The target is a DinB-like domain-containing protein from Micrococcaceae.

Target sequence: MDQTGAMDATDILTDLARRPLDQLDLFWGEVHPTRLNAHPGGHPNSIAWLVWHAGRETDAQVAALAGVEETWTAGDWPGRFGPTVPAEGHGFGHSSAEARAVVVTDKGLLRDYLAAVTGAATGYLGRLRSDDLGVVVDEGWHPPVTRGARLVSIFADALQHVGQAAYVAGMPDGD

Starting minibinder sequence: MVFSYEEVKKILDNPEDSLEEKVDRLNNMLDHFTAGEVQQIARYIVKLNPEHKELFEKAGIEVEE

Co-folded model of the target and the binder:
Amino acid sequence: MDQTGAMDATDILTDLARRPLDQLDLFWGEVHPTRLNAHPGGHPNSIAWLVWHAGRETDAQVAALAGVEETWTAGDWPGRFGPTVPAEGHGFGHSSAEARAVVVTDKGLLRDYLAAVTGAATGYLGRLRSDDLGVVVDEGWHPPVTRGARLVSIFADALQHVGQAAYVAGMPDGD
Amino acid sequence: MVFSYEEVKKILDNPEDSLEEKVDRLNNMLDHFTAGEVQQIARYIVKLNPEHKELFEKAGIEVEE
Repeated sequence: MDQTGAMDATDILTDLARRPLDQLDLFWGEVHPTRLNAHPGGHPNSIAWLVWHAGRETDAQVAALAGVEETWTAGDWPGRFGPTVPAEGHGFGHSSAEARAVVVTDKGLLRDYLAAVTGAATGYLGRLRSDDLGVVVDEGWHPPVTRGARLVSIFADALQHVGQAAYVAGMPDGD
Repeated sequence: MVFSYEEVKKILDNPEDSLEEKVDRLNNMLDHFTAGEVQQIARYIVKLNPEHKELFEKAGIEVEE
């Protein structure tokens, strides 16, 4: 433990990386399985899609940064989720029809996947040093994206999607 | 790199997608990006289809030249 209270930037990112799963755990026990694939208000992004997407976008992007196989393929998560969930892809750029087509009936599986992804992400962060965060990882954007900036985006985006799922879970039953 | 600008352009350049399908896809990608990155995407779309600038402005996205 650092005695001065100084936090390494990777410690801050690790805190952020844990927040999507922590947020999920605040409400997940209240989500009835019959609500997972509902579309309240007609919105194409169900609770199931939102949580699956949070896991998938985190997994794919962290694996790419780390230069390793995605948790998804390494753990045969496509086989566990079954044919109503895309074996490839992560929901990025889904049309309304593609988002609606994602159906998950196993509530525990959604949490287990996000937990596995969170563990892989915090493991990766534990191997980084603060000076790794300034390295440019994507030249196509203006300004170019550093590793640190990409990691903030990854975890903030996952948290946003879980927050949307929490909001939907708090809505009145469907009508 | 996953979620690169090149991947965004590839998704948006698919000739098999209608305008409505491209708008749907934008709705499921823009929340991954900063406001500046969203502007970069919007400028690309307007460059290819100038008639779509009004659609972005109606959605509250000002497209800078």

All the structures and outcomes that follow are computed predictions, not experimental measurements.

## Design 1: L19K

We begin in the binder's second helix, where L19 has no lasting contact with the target. The substitution L19K is predicted to improve binding, and this design becomes the reference.

K19 makes no lasting contact either. Elsewhere, binder D31 and H32 pick up target Q160 and H161, while binder N28 loses several interactions. Lysine may suit an exposed position better than leucine, but the contacts do not explain the gain.

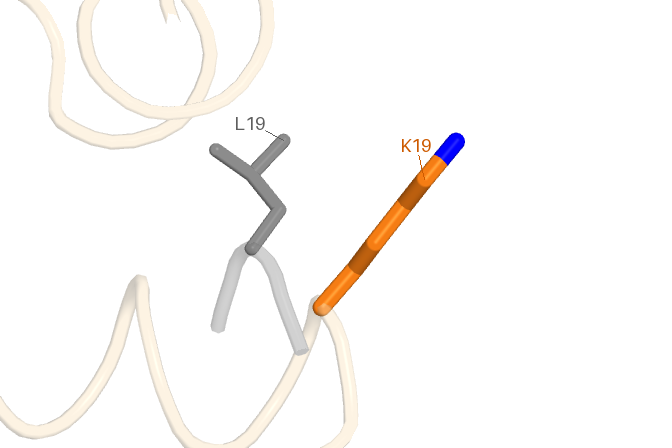
L19K, with no target residue near enough to draw; in the close-ups, old side chains are gray, new ones orange and target residues blue. Here and below, any dashes link polar atoms that lie close in one sampled model; the discussion ignores those that don't recur across predictions.

## Design 2: V2A+F3H+Y5W+E37N

Binder V2 touches target Q61, S153 and D157, and F3 lies against target E57, H90 and F92. Binder Y5 and E37 both meet target W141, with Y5 also covering G140. Together, the substitutions are predicted to leave binding about the same, so the reference stays.

A2 now touches target S153 and I154. H3 gives up target H90 but hydrogen-bonds to Q61, while W5 and N37 stay on target W141. Gains and losses may simply cancel.

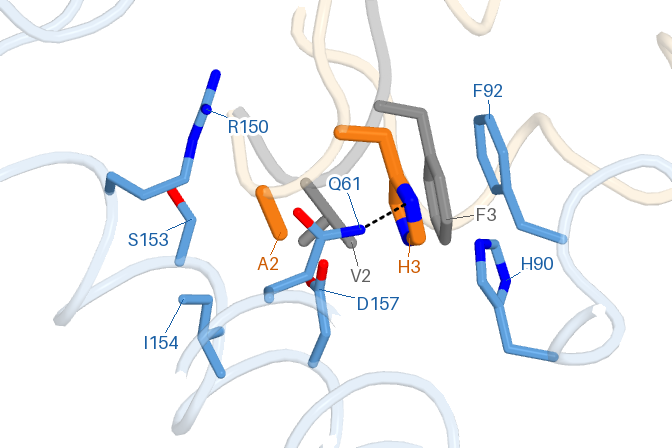
F3H and V2A near target Q61, H90, F92 and S153.

## Design 3: E7V+R25H+H32W+I41F

Binder E7 grazes target F92, and I41 rests on target W141. Binder R25 forms a salt bridge with target E98, while H32 hydrogen-bonds to target H53. This combination is predicted to destabilize the complex severely, and we set it aside.

V7 leans on target F92, but H25 lacks the salt bridge, W32 lacks the hydrogen bond and F41 hardly reaches target W141. The lost polar interactions are plausible causes, though no substitution is isolated.

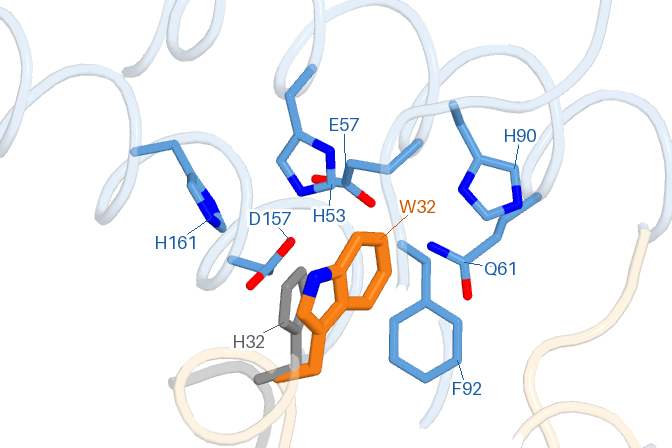
H32W among target H53, E57, F92 and H161.

## Design 4: F3W+M29L+H32D+I41V

Binder F3, M29 and H32 all touch target F92, with H32 also bonded to target H53. Binder I41 sits on target W141. The prediction is that these substitutions stabilize the complex, and all four enter the reference.

W3 and V41 keep their predecessors' partners, and L29 adds target G93. D32 hydrogen-bonds to both H53 and H161 of the target. A carboxylate between histidines may outweigh the like charge of nearby target D157, but here the credit belongs to the group.

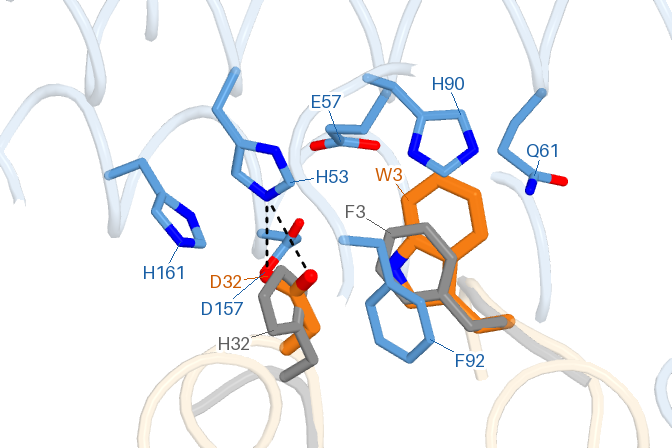
H32D and F3W near target H53, E57, H90, F92 and H161.

## Design 5: V2P

In the binder's N-terminal loop, V2 touches target Q61, S153 and D157, and its backbone hydrogen-bonds to Q61. Proline here is predicted to improve binding, so we carry it into the reference.

P2 touches only target S153, but its neighbor W3 now lies against target Q61. Proline restricts the backbone, and it may hold the loop in a shape that seats the tryptophan well.

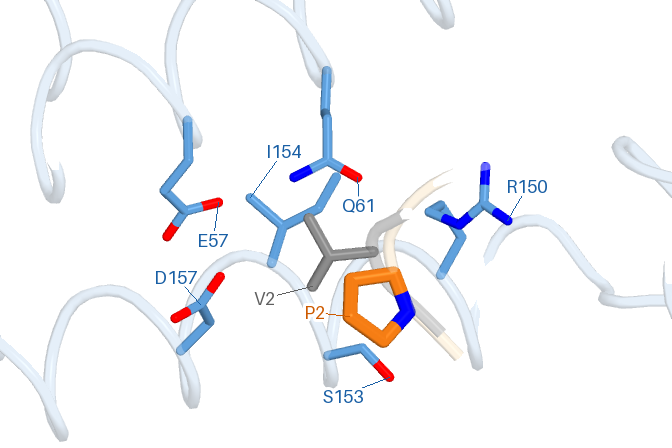
V2P near target Q61, R150, S153 and D157.

## Design 6: L29I

Binder L29, in the second helix, rests against target F92 and G93. Swapping it for its isomer is predicted to impair binding sharply, and leucine stays.

I29 touches the same residues, so the contacts offer no explanation. Isoleucine branches closer to the backbone, which may fit poorly in this helix where it meets the target.

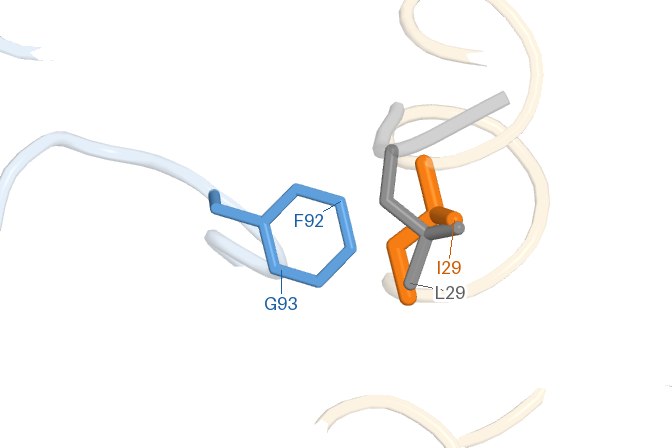
L29I beside target F92 and G93.

## Design 7: I11L+D31S+D32N+Y44D

Binder I11 touches target F92, and Y44 lies on target W141 and H142. The backbone of binder D31 bonds to target Q160, while D32 bridges target H53 and H161. The set is predicted to destabilize the complex and is not kept.

These contacts all survive. L11 even adds target G93, and D44 bonds to the backbone of target H142. Losing the charge at 32 or the ring at 44 could matter, but the cause remains open.

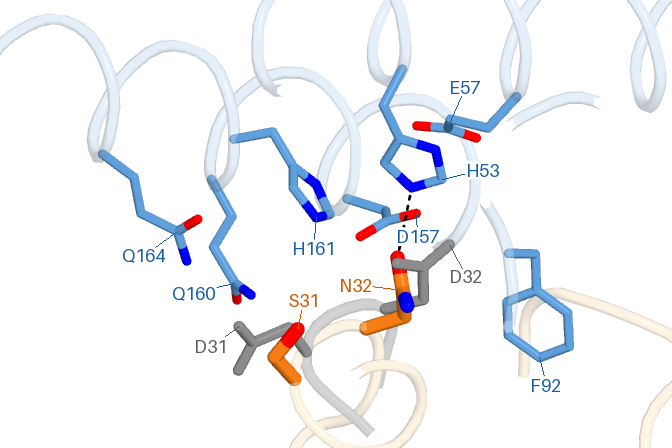
D32N and D31S near target H53, D157, Q160 and H161.

## Design 8: W3Y+S4E+R25Y+L29Y

Binder W3 lies against target E57, Q61, H90 and F92, while S4 only brushes target D138 and W141. Binder R25 pairs with target E98, and L29 covers target F92 and G93. A large predicted impairment of binding rules this design out.

The binder can no longer be placed reliably, so we have no new contacts to read. Losing the salt bridge and crowding position 29 are both possible reasons.

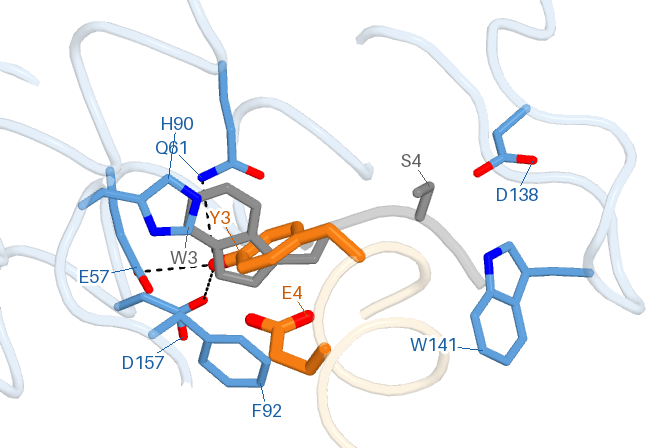
W3Y and S4E near target Q61, H90, F92, D138 and W141.

## Design 9: N28I

Binder N28 hydrogen-bonds to target N45 and the backbone of H94, and touches target W49. With isoleucine, the predicted stability of the complex is essentially unchanged, and the reference keeps asparagine.

I28 nestles against target P44, W49 and S95. Nonpolar contact seems to make up for the missing hydrogen bonds.

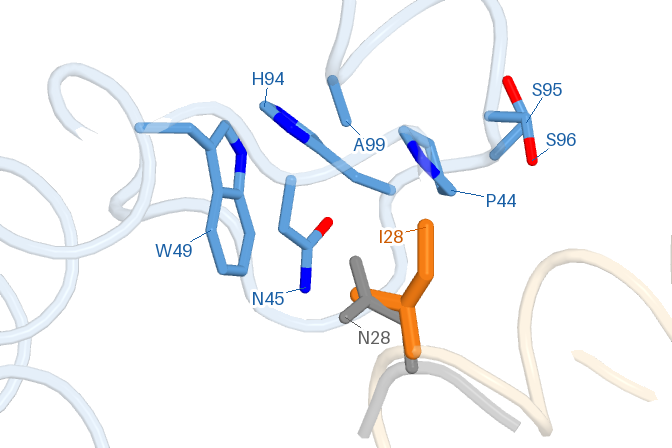
N28I among target P44, N45, W49, H94 and S95.

## Design 10: Y5F+I11Y+D24Y+N28S

Binder Y5 covers target G140 and W141, and I11 touches target F92. Binder D24 hydrogen-bonds to target S96, and N28 to target N45 and H94. These substitutions are predicted to destabilize the complex greatly, and none is kept.

F5 retains only target W141, and Y11 adds target G93. Y24 spreads over target H43, P44 and N45 but loses the bonds to S96. S28 falls out of steady contact, and binder R25 loses its salt bridge. Disruption of this polar patch is a likely contributor.

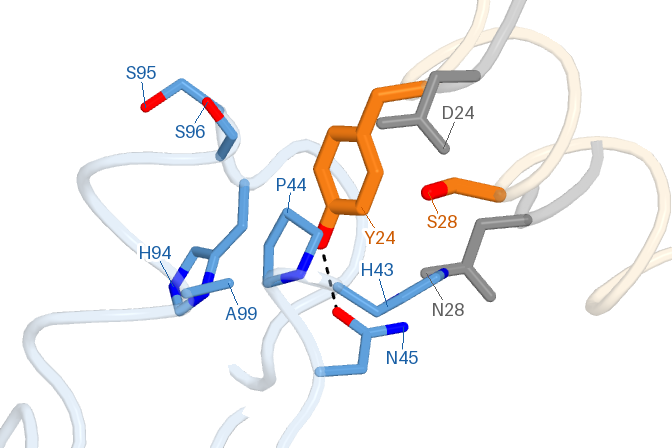
D24Y and N28S near target N45, H94, S95 and S96, with the old binder laid onto the new pose.

## Design 11: W3H+S4F+D24F+F33W

Binder W3 and F33 both touch target F92, S4 skims target D138 and W141, and D24 bonds to target S96. Here the substitutions are predicted to impair binding heavily, so the reference stands.

The binder shifts. H3 loses steady contact, F4 and W33 settle on target W141, and F24 cannot make aspartate's hydrogen bonds. Binder V8, I11 and L29 all leave target F92, which may be the main cost. Histidine at 3 was tolerated in design 2, so its effect may depend on context.

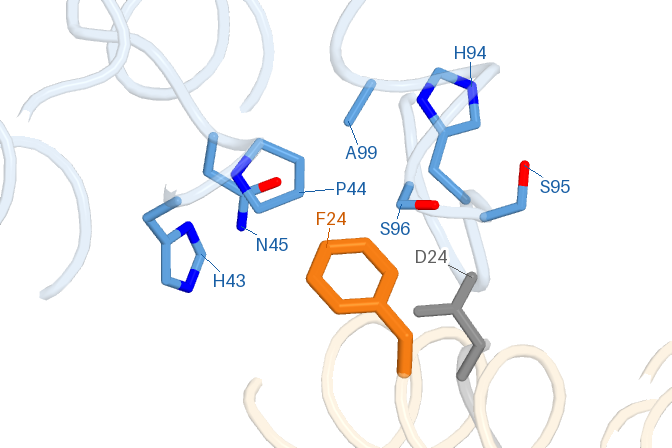
D24F near target H43, P44, H94, S95 and S96.

## Design 12: P2W

Binder P2 touches target S153. Putting tryptophan in its place is predicted to destabilize the complex markedly, and proline remains.

W2 reaches target D138, G140 and W141 instead. Meanwhile binder W3 loses target E57, and binder V8 and I11 lose target F92. The bulky ring appears to win its contacts by pulling the N-terminal region out of place.

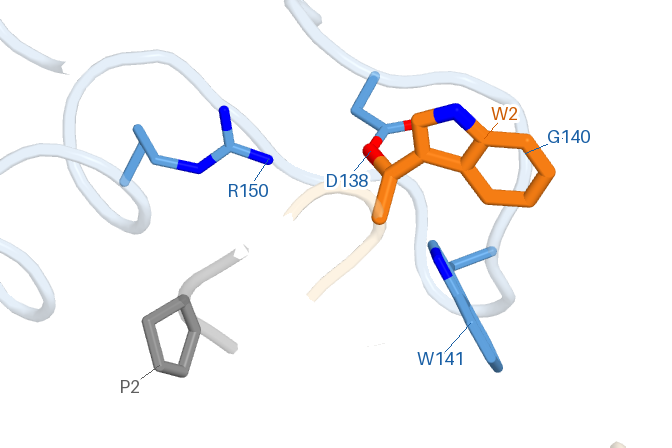
P2W near target D138, G140 and W141, with the old binder laid onto the new pose.

## Design 13: D32H

Binder D32 hydrogen-bonds to target H53 and H161, close to target F92 and D157. Restoring the original histidine is predicted to impair binding, so aspartate stays.

H32 keeps the bond to target H53 but merely touches H161, and binder N28 loses target N45 and W49. This isolates one part of design 4, and suggests that bonding to both histidines is worth the nearby negative charge.

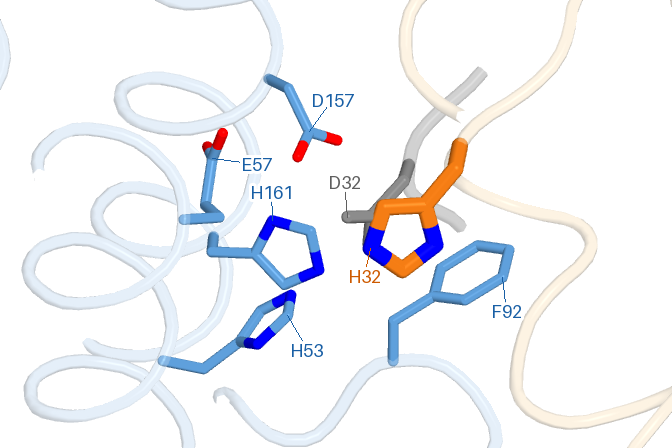
D32H among target H53, F92, D157 and H161.

## Design 14: D31Q

Binder D31 hydrogen-bonds to target Q160 through its backbone. Glutamine at this position is predicted to destabilize the complex, and we discard it.

Q31 keeps that bond and adds one to target Q164, so the contacts do not account for the result. Perhaps aspartate's charge or shorter reach suits the neighborhood of target H161.

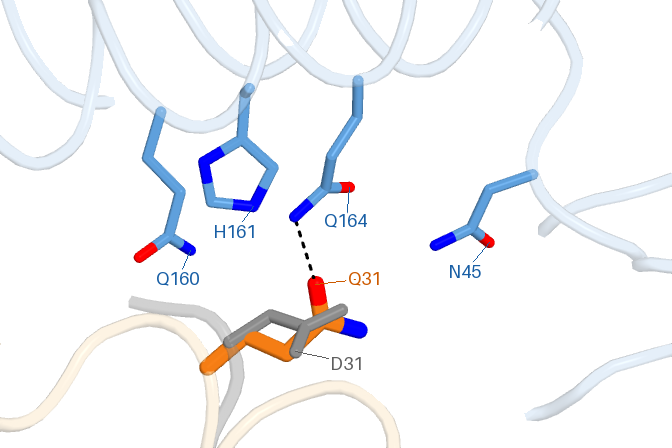
D31Q near target N45, Q160, H161 and Q164.

## Design 15: E7L

In the binder's first helix, E7 makes only glancing contact with target F92. Leucine is predicted to impair binding severely, leaving the reference as it is.

L7 does settle against target F92, but binder V8 and I11 lose it, and binder W3 loses target E57. The new side chain may displace better-placed neighbors. Valine here also came with the loss of I11's contact in design 3.

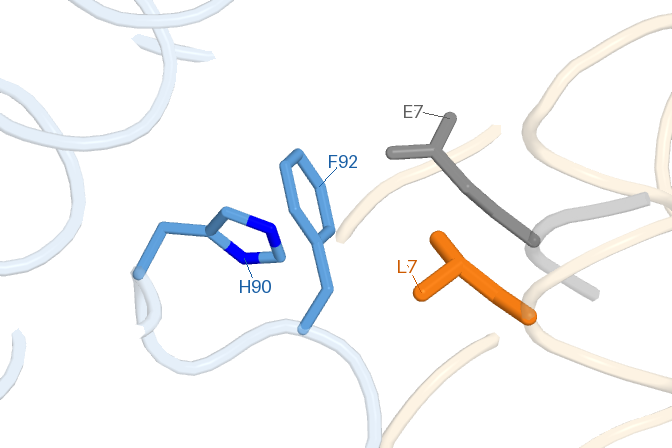
E7L beside target H90 and F92.

## Design 16: Y5M+R25G+L29Y+T34L

Binder Y5 lies on target G140 and W141, R25 pairs with target E98, L29 meets target F92 and G93, and T34 grazes target Q160. The predicted effect is a strong destabilization of the complex, and the design is dropped.

No trustworthy binding arrangement emerges. Glycine removes the salt bridge and may loosen the helix, but as in design 8, we cannot separate the change at 25 from L29Y or the others.

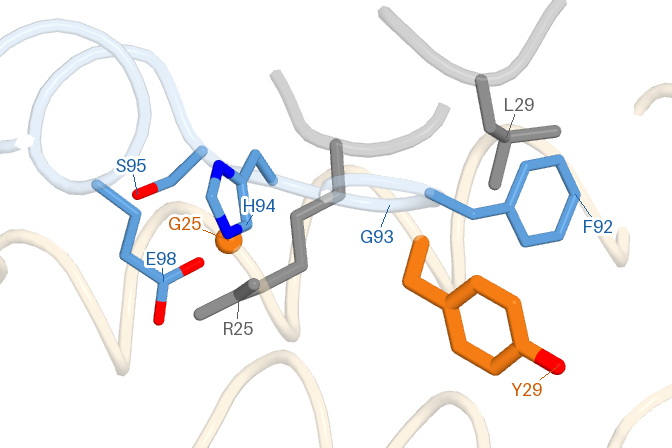
R25G and L29Y near target F92, G93 and E98, with the variant laid onto the earlier design's pose.

## Design 17: W3Y+S4W+Y5Q+R25E

Binder W3 spans target E57, Q61, H90 and F92. Binder S4 brushes target W141, Y5 rests on it, and R25 reaches target E98. This set is predicted to impair binding drastically and goes no further.

The binder's position is again uncertain. E25 would put a negative charge near target E98, although remodeling positions 3 to 5 could also be responsible.

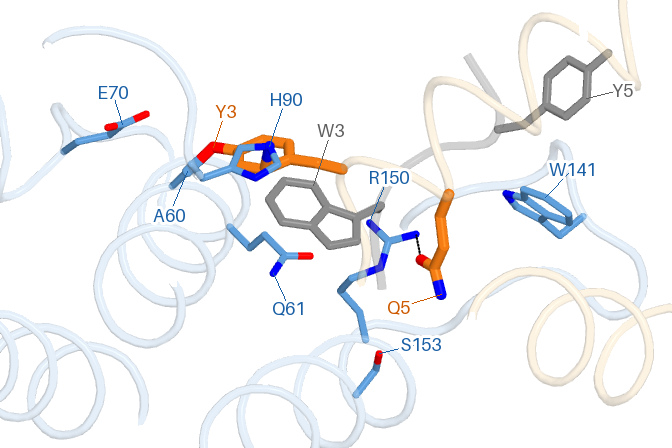
W3Y and Y5Q near target Q61, H90, W141 and R150.

## Design 18: R25D

Besides its salt bridge to target E98, binder R25 bonds to the backbone of target G93 and lies along G93 and S95. Aspartate is predicted to destabilize the complex profoundly, so arginine stays.

This substitution alone leaves the binder without a reliable placement. Aspartate is short, cannot donate arginine's hydrogen bond and would probably repel target E98. Every replacement tried here gives up arginine's long, positively charged side chain, which may explain their shared outcome.

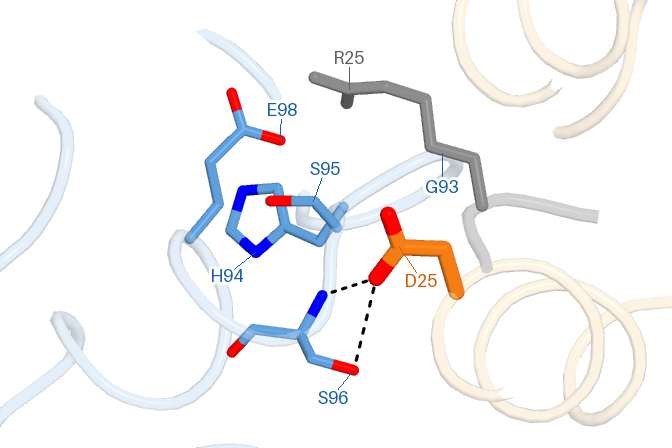
R25D near target G93, S95 and E98.

## Design 19: D24H

Binder D24 touches target S95 and hydrogen-bonds to both the side chain and backbone of target S96. With histidine, the predicted impairment of binding is large, and the reference is retained.

H24 touches target P44, S95 and S96 but forms none of those bonds, which tyrosine and phenylalanine also failed to keep. A small carboxylate probably caps this start of a target helix in a way the rings cannot.

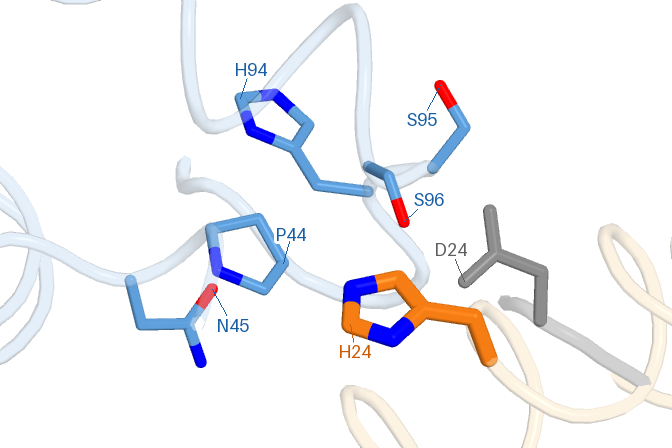
D24H near target P44, S95 and S96.

## The final design

The best binder is design 5, which carries V2P+F3W+L19K+M29L+H32D+I41V. Relative to the start, it is predicted to improve binding greatly, and its interface is modeled with confidence.

Final sequence: MPWSYEEVKKILDNPEDSKEEKVDRLNNLLDDFTAGEVQQVARYIVKLNPEHKELFEKAGIEVEE

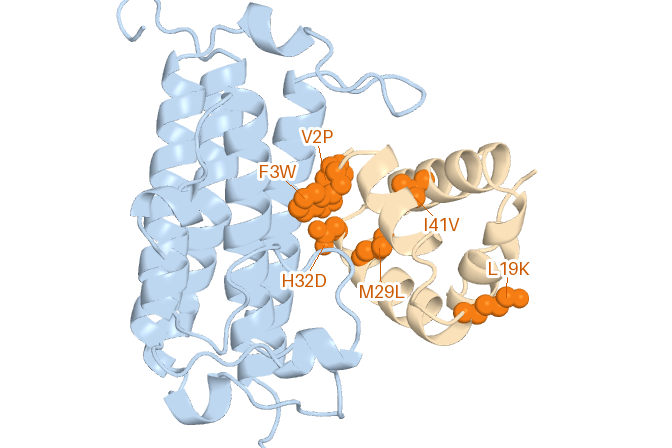
The whole final complex, with the target pale blue, the binder pale orange and the side chains that differ from the start as orange spheres.

So what does this target want from a binder? The predictions favor nonpolar coverage of its two exposed aromatic residues. Binder W3, V8, I11, L29 and F33 gather around target F92, while binder Y5, V8, V41 and Y44 cover target W141, though most of these were never changed alone. Shape matters here: proline is preferred to valine or tryptophan at binder position 2, and leucine to isoleucine at 29.

Along the binder's second helix, the predictions favor specific charged side chains: aspartate at 24 for target S96, arginine at 25 for target E98 and G93, and aspartate at 32 between target H53 and H161. Aspartate is also preferred to glutamine at 31. Position 28 accepts asparagine or isoleucine, and away from the interface, lysine is favored over leucine at 19.

The changes to avoid, on these predictions, are rings at binder position 24, loss of the arginine at 25, and greasy additions at 2 or 7 that draw neighbors off target F92. A new contact often accompanies weaker predicted binding, so always ask what it displaces.